# Editing a minibinder against the sigma factor SigW

The target was SigW, an ECF RNA polymerase sigma factor from Bacilli, and the starting design was a helical minibinder of 86 residues. Nothing was measured in a lab: every structure and every outcome below is a computer prediction.

Target sequence: MQSEYMYQLLKQMKDGDQQAFHTMYDATYQDVYRTVSFLVDHQQDREDVMNEIYMQMWTSLANYDTNRPFRFWLHGLVIRQVQRFRVKRWRRFRIFERIRAFSREESHWDQPSVLMDGSNQMISQAIQKLTDKQRTVIILRFFHDYTLEEIATVLDIPLGTVKSRYHAGIQALRKNIWNLPPERMEKINDY

Starting binder: SELEKARKLLKAFLDEKRRLVRKALKERSGETNEEIRAYLDGVKERLLARFAAALKAAGVTKNVGVYMLLMRINFEFYAERMVAAR

Predicted starting complex, target first:
């Protein structure tokens, strides 16, 4: 939800007011961190991604189109930084895989185990089993209430692609959440 | 660029933050959470002073307050997580 207070902060930040940046950080941190936590599994990696998000927010604010809601721009920025992180991780993974294949080592990928957050672990585990592309669409739809059309705008991809990822993500969630209460299942089916 | 220098310094000092917090928790394993938090506040301020000096030495003059805020918040969240997990 965008407010007059938020617009005032944005104006102050564009003028270089670093205290306004602190206030914006406090106002957005929990939402951004929650989003990143669904998309990035290592705690140290989450720290790195969060720092890059806010560095880019500060340095790229002049590019924010005021004709669009700030939350769309912010969530687009978050997803872009997660994608950049995944590309860097993918390149490191490919290099590591070649080294392991040469050495004939069959060790695990250098990734930690599943999230250890206590609340609502079944849903968190089901979300973590989605592909990165499915997970992103599901998180934007389910936790941020974006329509599929808005998700296409935020991600800068065709609506048909969003629909395909959404439906595949929903199908995968249904397979992994058979123990959820009926009330919860109805909400997942209602898009 | 100044942004790239700041990014590199921030990453290096985040590594140092993790090292310092882990060291403190290991060396002070018999202290209460309150005592460790008080000690870590001192560690935090010393690390922040070192980070500010490093930014200055690298010629970073723009956006220093932003970089300092990011380091401070990262220290506070990490330290509290590590204290809570003991």
């Amino acid at each position: 939800m965008q407010s007059e207070y938020m617009y005032q902060l944005l104006k102050q930040m564009k003028d270089g007011d670093q205290q306004a940046f602190h206030t914006m950080y406090d106002a957005t941190y929990q939402d951004v961190y929650r989003t990143v936590s669904f998309l990035v599994d290592h705690q140290q990696d989450r720290e790195d991604v969060m720092n890059e998000i806010y560095m880019q927010m500060w340095t790229s604010l002049a590019n924010y189109d005021t004709n669009r809601p700030f939350r769309f721009w912010l969530h687009g920025l978050v997803i872009r930084q997660v994608q950049r992180f995944r590309v860097k991780r993918w390149r490191r993974f490919r290099i590591f895989e070649r080294i392991r294949a040469f050495s004939r080592e069959e060790s695990h990928w250098d990734q930690p185990s599943v999230l250890m957050d206590g609340s609502n672990q079944m849903i968190s585990q089901a979300i973590q089993k989605l592909t990165d592309k499915q997970r992103t669409v599901i998180i934007l739809r389910f936790f941020h209430d974006y329509t599929l059309e808005e998700i296409a705008t935020v991600l800068d991809i065709p609506l048909g692609t969003v629909k395909s990822r959404y439906h595949a993500g929903i199908q995968a969630l249904r397979k992994n959440i058979w123990n959820l209460p009926p009330e919860r299942m109805e909400k997942i089916n209602d898009y | 660029s100044e942004l790239e220098k700041a990014r590199k310094l921030l990453k290096a000092f985040l590594d140092e933050k993790r090292r310092l917090v882990r060291k403190a928790l290991k060396e002070r394993s018999g202290e209460t959470n309150e005592e460790i938090r008080a000690y870590l506040d001192g560690v935090k301020e010393r690390l922040l002073a070192r980070f500010a000096a490093a930014l200055k030495a690298a010629g970073v003059t723009k956006n220093v307050g932003v970089y300092m805020l990011l380091m401070r918040i990262n220290f506070e969240f990490y330290a509290e997580r590590m204290v809570a997990a003991r």

The binder laid its first and third helices against a helical face of SigW. Helix 1 met an acidic stretch, with binder R7 forming a salt bridge to target E52, and binder K17 and R18 pairing with target E47. Helix 3 ran along the target's aromatic residues F21, Y25, Y29 and Y33. In the loop just before that helix, binder N63 hydrogen-bonded to target W58.

Each variant was compared with the parent sequence, meaning the best design up to that point. All edits were made in the binder.

1. I73->G removed a helix 3 side chain that had rested against target Y25. The variant ranked far higher and became the parent sequence. G73 only grazed Y25, but binder L70 now reached target Y54, and binder F77 reached target Y33. Glycine usually destabilizes a helix, yet here the lost bulk may have let the helix settle closer to the target.

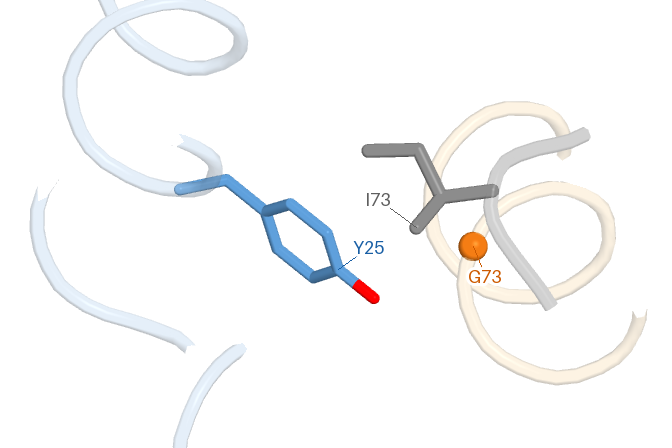
I73->G beside target Y25, with the old side chain in gray, the new residue in orange and the target in blue. These views use one predicted model apiece and draw its polar contacts as dashes; the text follows the consensus of the predictions, so the two can differ.

2. K17->L + F77->P + M82->A replaced the lysine paired with target E47, the ring lying against target Y29 and Y33, and a methionine touching target W109. The combination was predicted to be deleterious and was dropped. L17 and A82 had no stable contacts and P77 only brushed Y29, although new polar contacts formed elsewhere. Proline may have distorted helix 3, but its effect cannot be separated from the other two edits.

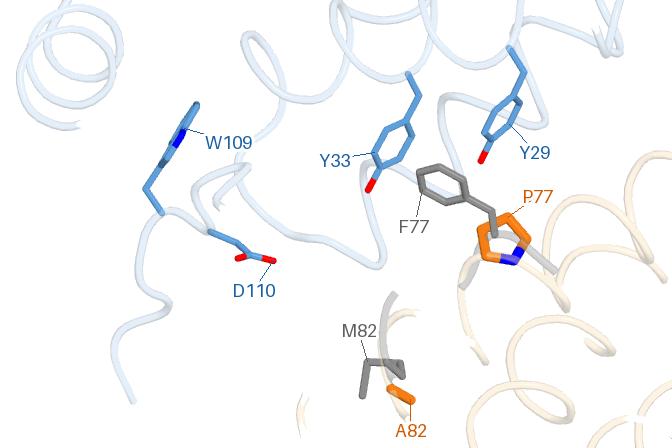
F77->P and M82->A with target Y29, Y33, W109 and D110.

3. F77->H changed the ring against target Y29 and Y33, this time alone. It outperformed the parent sequence in silico and was kept. H77 held on to Y29, while binder R81 gained a salt bridge to target E47. A smaller, more polar ring may suit these tyrosines and leave R81 room to reach its partner.

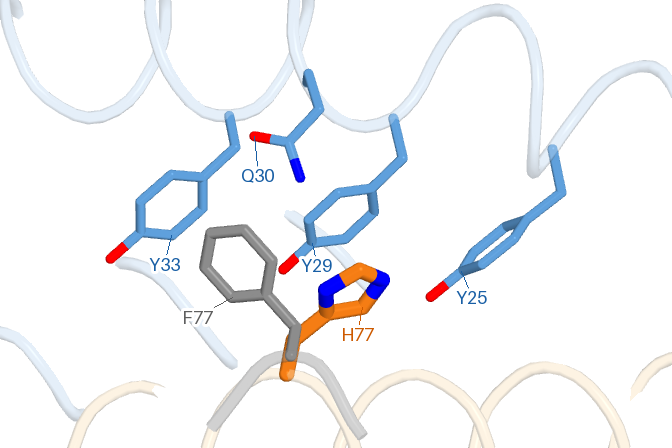
F77->H among target Y25, Y29, Q30 and Y33.

4. K11->S shortened a helix 1 lysine that made only glancing contact with target D48. The edit was predicted to be neutral and was not kept. Serine was just as marginal toward D48, which suggests that this position contributed little in that parent sequence.

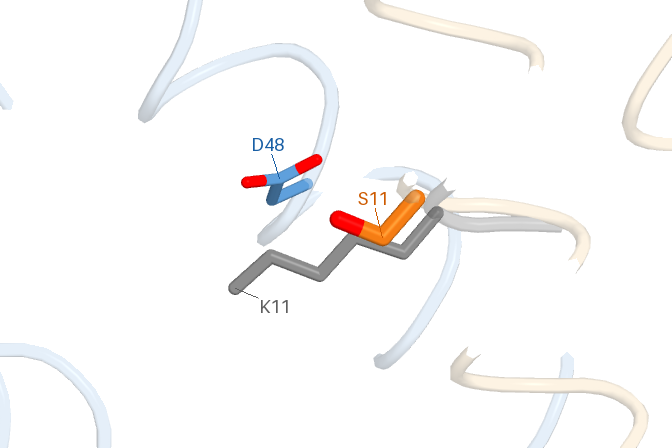
K11->S near target D48.

5. V66->A trimmed a residue early in helix 3 that nestled among target Q18, F21 and W58, with its backbone hydrogen-bonded to Q18. The result was a poorer predicted binder, so valine stayed. Alanine still touched both rings but lost both contacts with Q18. Valine's two extra methyl groups probably helped fill this hollow and steady the end of the helix.

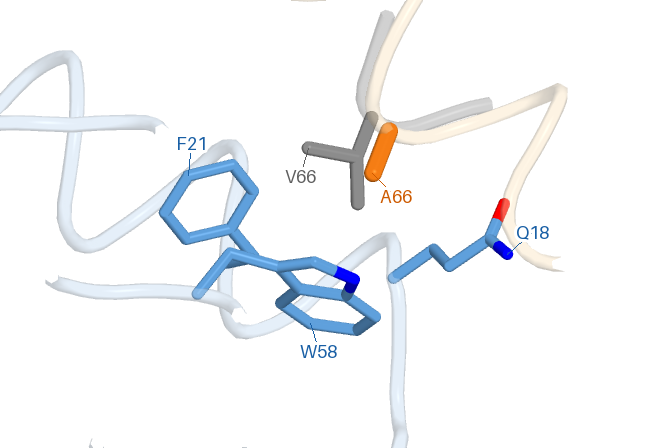
V66->A with target Q18, F21 and W58.

6. R7->V replaced the helix 1 arginine that paired with target E52 and lay across target M55. This variant ranked far lower and was discarded. Valine hardly reached either residue, and two other contacts disappeared: binder L3 with target T59, and binder R81 with target E47. A short, uncharged side chain apparently could not span the gap.

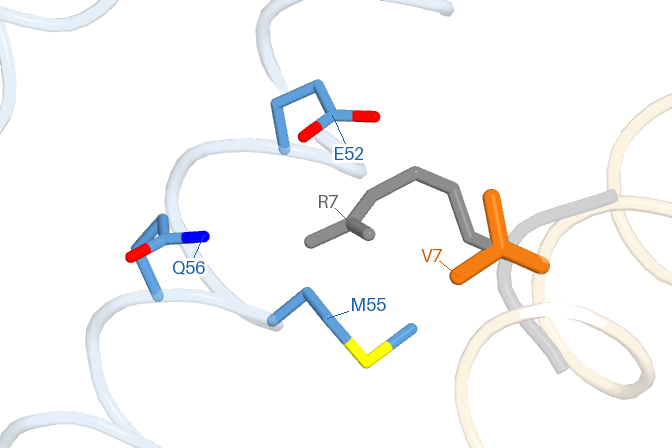
R7->V facing target E52, M55 and Q56.

7. N63->I altered the loop residue that both leaned on target W58 and hydrogen-bonded to it. The variant was predicted to bind much more weakly, and N63 was retained. Isoleucine only skimmed target Q18 and W58, and the backbone hydrogen bonds from binder G65 and V66 to Q18 were lost. The asparagine amide likely anchored the loop in a way that a branched hydrocarbon could not.

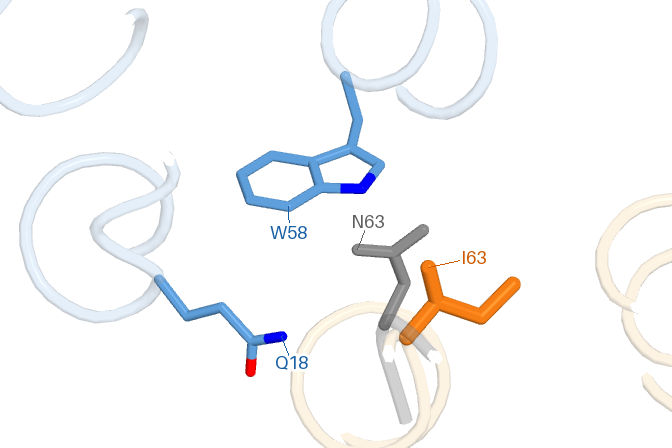
N63->I beside target Q18 and W58.

8. R7->Y put an aromatic ring in place of the arginine that contacted target E52 and M55. It underperformed in silico and was set aside. Tyrosine kept contact with M55 but made no salt bridge, and binder L3 slipped off M55. The remaining packing may explain why the penalty was milder than with valine.

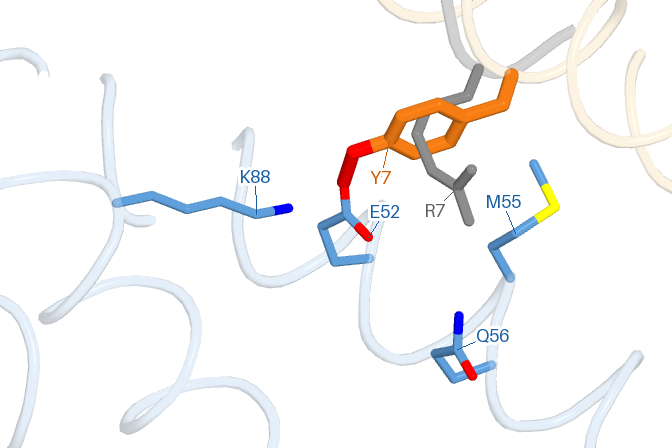
R7->Y with target E52, M55, Q56 and K88.

9. R81->L exchanged an arginine late in helix 3 that touched target Y33 and paired with target E47. The ranking was about unchanged, and the parent sequence stood. Leucine made only faint contact with target Y33 and Q43, but binder N74 now met E47 and binder H77 met Y33. These neighbors may have made up for the loss.

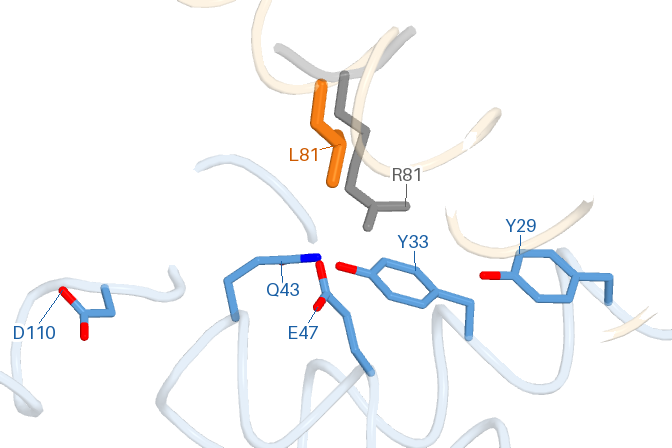
R81->L near target Y29, Y33, Q43 and E47.

10. R7->K + L69->T + H77->N changed the arginine at target E52 and M55, a helix 3 leucine against target F21, H22 and Y25, and the histidine on target Y29. Together the edits were predicted to be neutral, and the set was not adopted. K7 touched M55 without the salt bridge, T69 kept its neighbors and added a hydrogen bond to H22, and N77 stayed on Y29. A long, positive side chain may be enough at position 7, though gains and losses could also have cancelled.

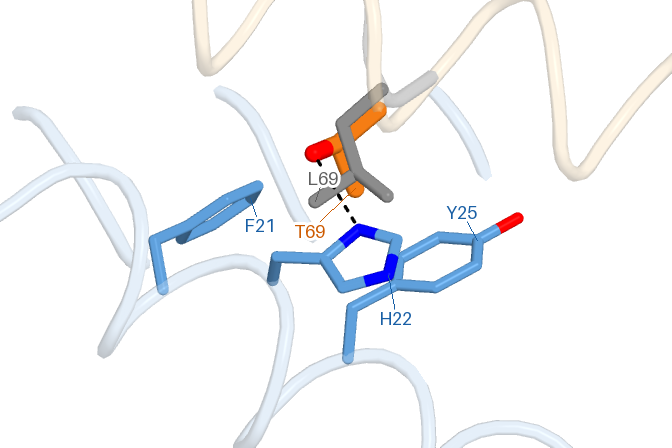
L69->T against target F21, H22 and Y25.

11. Y67->F + L69->M + N74->D edited three helix 3 residues. The tyrosine had rested on target M55, the leucine on target F21, H22 and Y25, and the asparagine had sat loosely near target Y25, E47 and N51. The variant ranked about level with the parent sequence, which stayed. F67 largely left M55, M69 kept the leucine's contacts, and D74 hydrogen-bonded to N51. Both backbone bonds to target Q18 were lost, so they were either dispensable or compensated here.

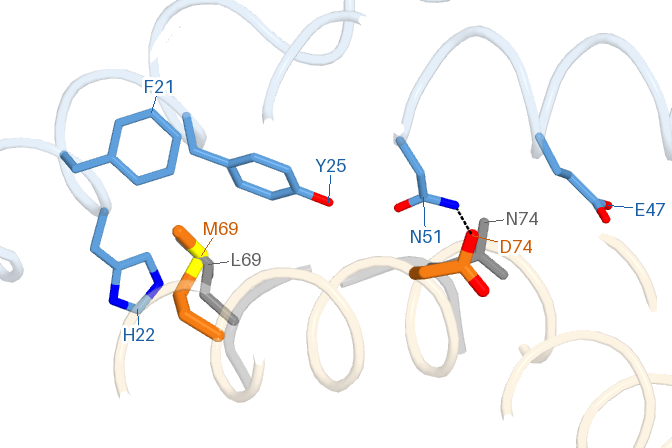
L69->M and N74->D with target F21, H22, Y25, E47 and N51.

12. N74->S shrank the same asparagine, which lay at the edge of contact with target Y25, E47 and N51. Predicted binding was similar, and the edit was left out. Serine remained only loosely associated with Y25 and N51, so there was probably little to gain or lose.

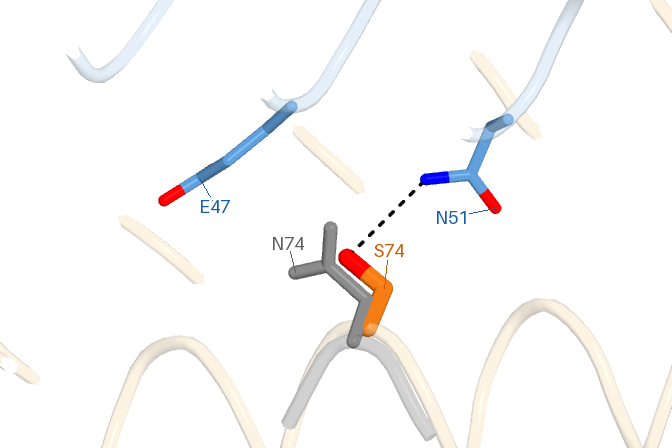
N74->S near target E47 and N51.

13. L14->R + R18->Q + N74->W replaced a leucine lightly touching target E47, D48 and N51, an arginine that lay on target Q44 and paired with E47, and the loosely engaged N74. This was a far poorer predicted binder and went no further. Yet R14 formed a salt bridge with D48, Q18 of the binder hydrogen-bonded to E47, and W74 rested on N51. These contacts do not explain the drop. Crowding by two larger side chains is possible, but no edit was isolated.

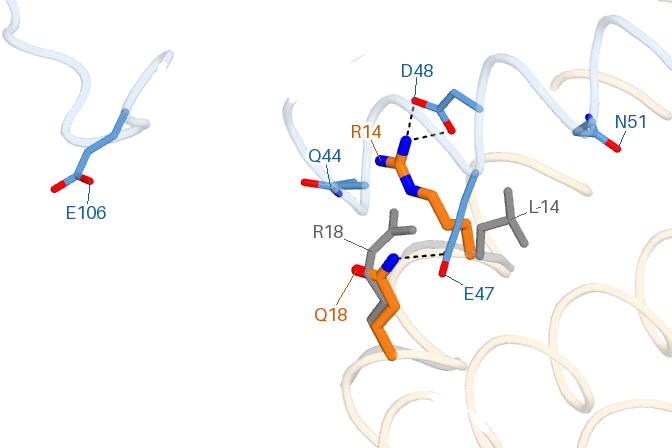
R18->Q and L14->R with target Q44, E47, D48 and N51.

14. G65->Y added a large side chain at the start of helix 3, where glycine's backbone had hydrogen-bonded to target Q18. The variant performed much like the parent sequence in silico and was not taken forward. Tyrosine lay against target Q18, Q19 and H22 and hydrogen-bonded to the last two. At the rim of an interface, such bonds may do little more than replace bonds to water.

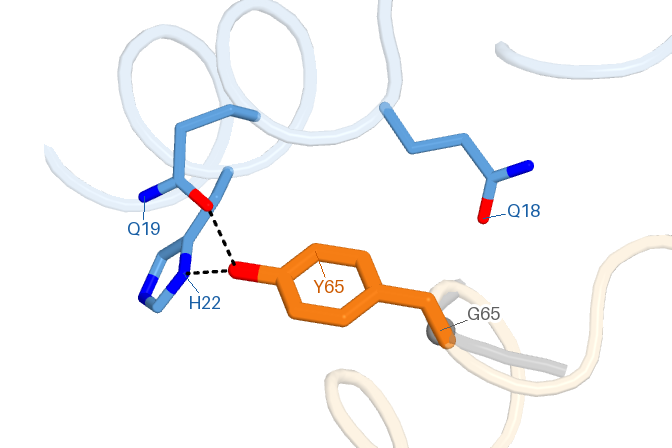
G65->Y beside target Q18, Q19 and H22.

15. R18->F + L69->T + L70->I changed the arginine at target Q44 and E47, the leucine on target F21, H22 and Y25, and the leucine on target Y25, Y54 and M55. The variant was predicted to bind more tightly and became the parent sequence. F18 lay against Q44 and E47, T69 again hydrogen-bonded to H22, and I70 contacted target F21, N51, Y54 and M55. Binder L10 also gained contact with M55, and binder N74 a backbone hydrogen bond with Y25. Both helices may have seated more snugly, but the credit belongs to the three edits as a group.

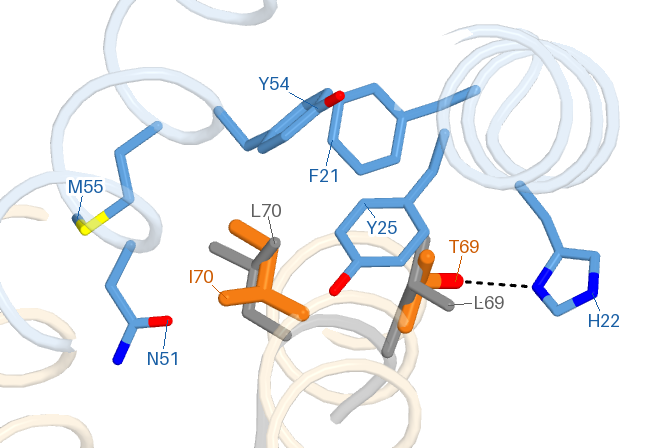
L70->I and L69->T among target F21, H22, Y25, N51, Y54 and M55.

16. L14->T swapped a helix 1 leucine that by now rested against target E47 and D48. The effect was predicted to be neutral, so leucine stayed. Threonine hydrogen-bonded to target N51, while binder D15 came close to the similarly charged D48. The new bond may have been offset by that repulsion and the lost packing.

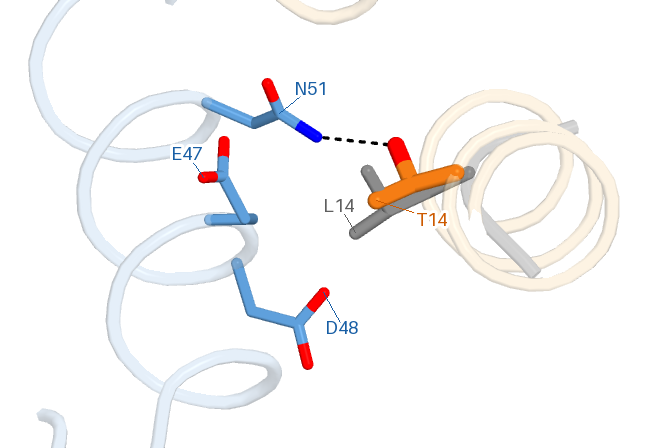
L14->T with target E47, D48 and N51.

The best design overall was variant 15, which carried R18->F + L69->T + L70->I + I73->G + F77->H. It ranked far higher than the start, and its interface was predicted with confidence.

Final binder: SELEKARKLLKAFLDEKFRLVRKALKERSGETNEEIRAYLDGVKERLLARFAAALKAAGVTKNVGVYMTIMRGNFEHYAERMVAAR

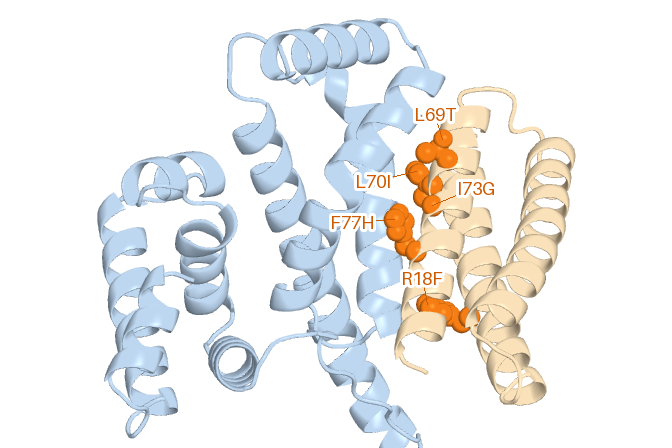
The final complex, with SigW in pale blue, the binder in pale orange and the side chains that differ from the start as orange spheres.

## What SigW wants from a binder

The predictions favored three anchors on the binder: asparagine at 63 to hydrogen-bond with target W58, valine at 66 to fill the space by target Q18, F21 and W58, and a long, positive side chain at 7 to reach target M55 and E52. Along the target's tyrosines, they preferred less bulk, with glycine at 73 opposite Y25 and histidine at 77 against Y29. Binder F18, T69 and I70 were favored as a set.

Binder positions 11, 14, 65 and 81 each tolerated a substitution, and 74 accepted a small polar residue, so an extra contact did not by itself make a better predicted binder. The predictions argued against valine or tyrosine at 7, isoleucine at 63 and alanine at 66. They also disfavored the combinations that put proline into helix 3 or bulkier residues at both 14 and 74, although the individual edits responsible remain unknown.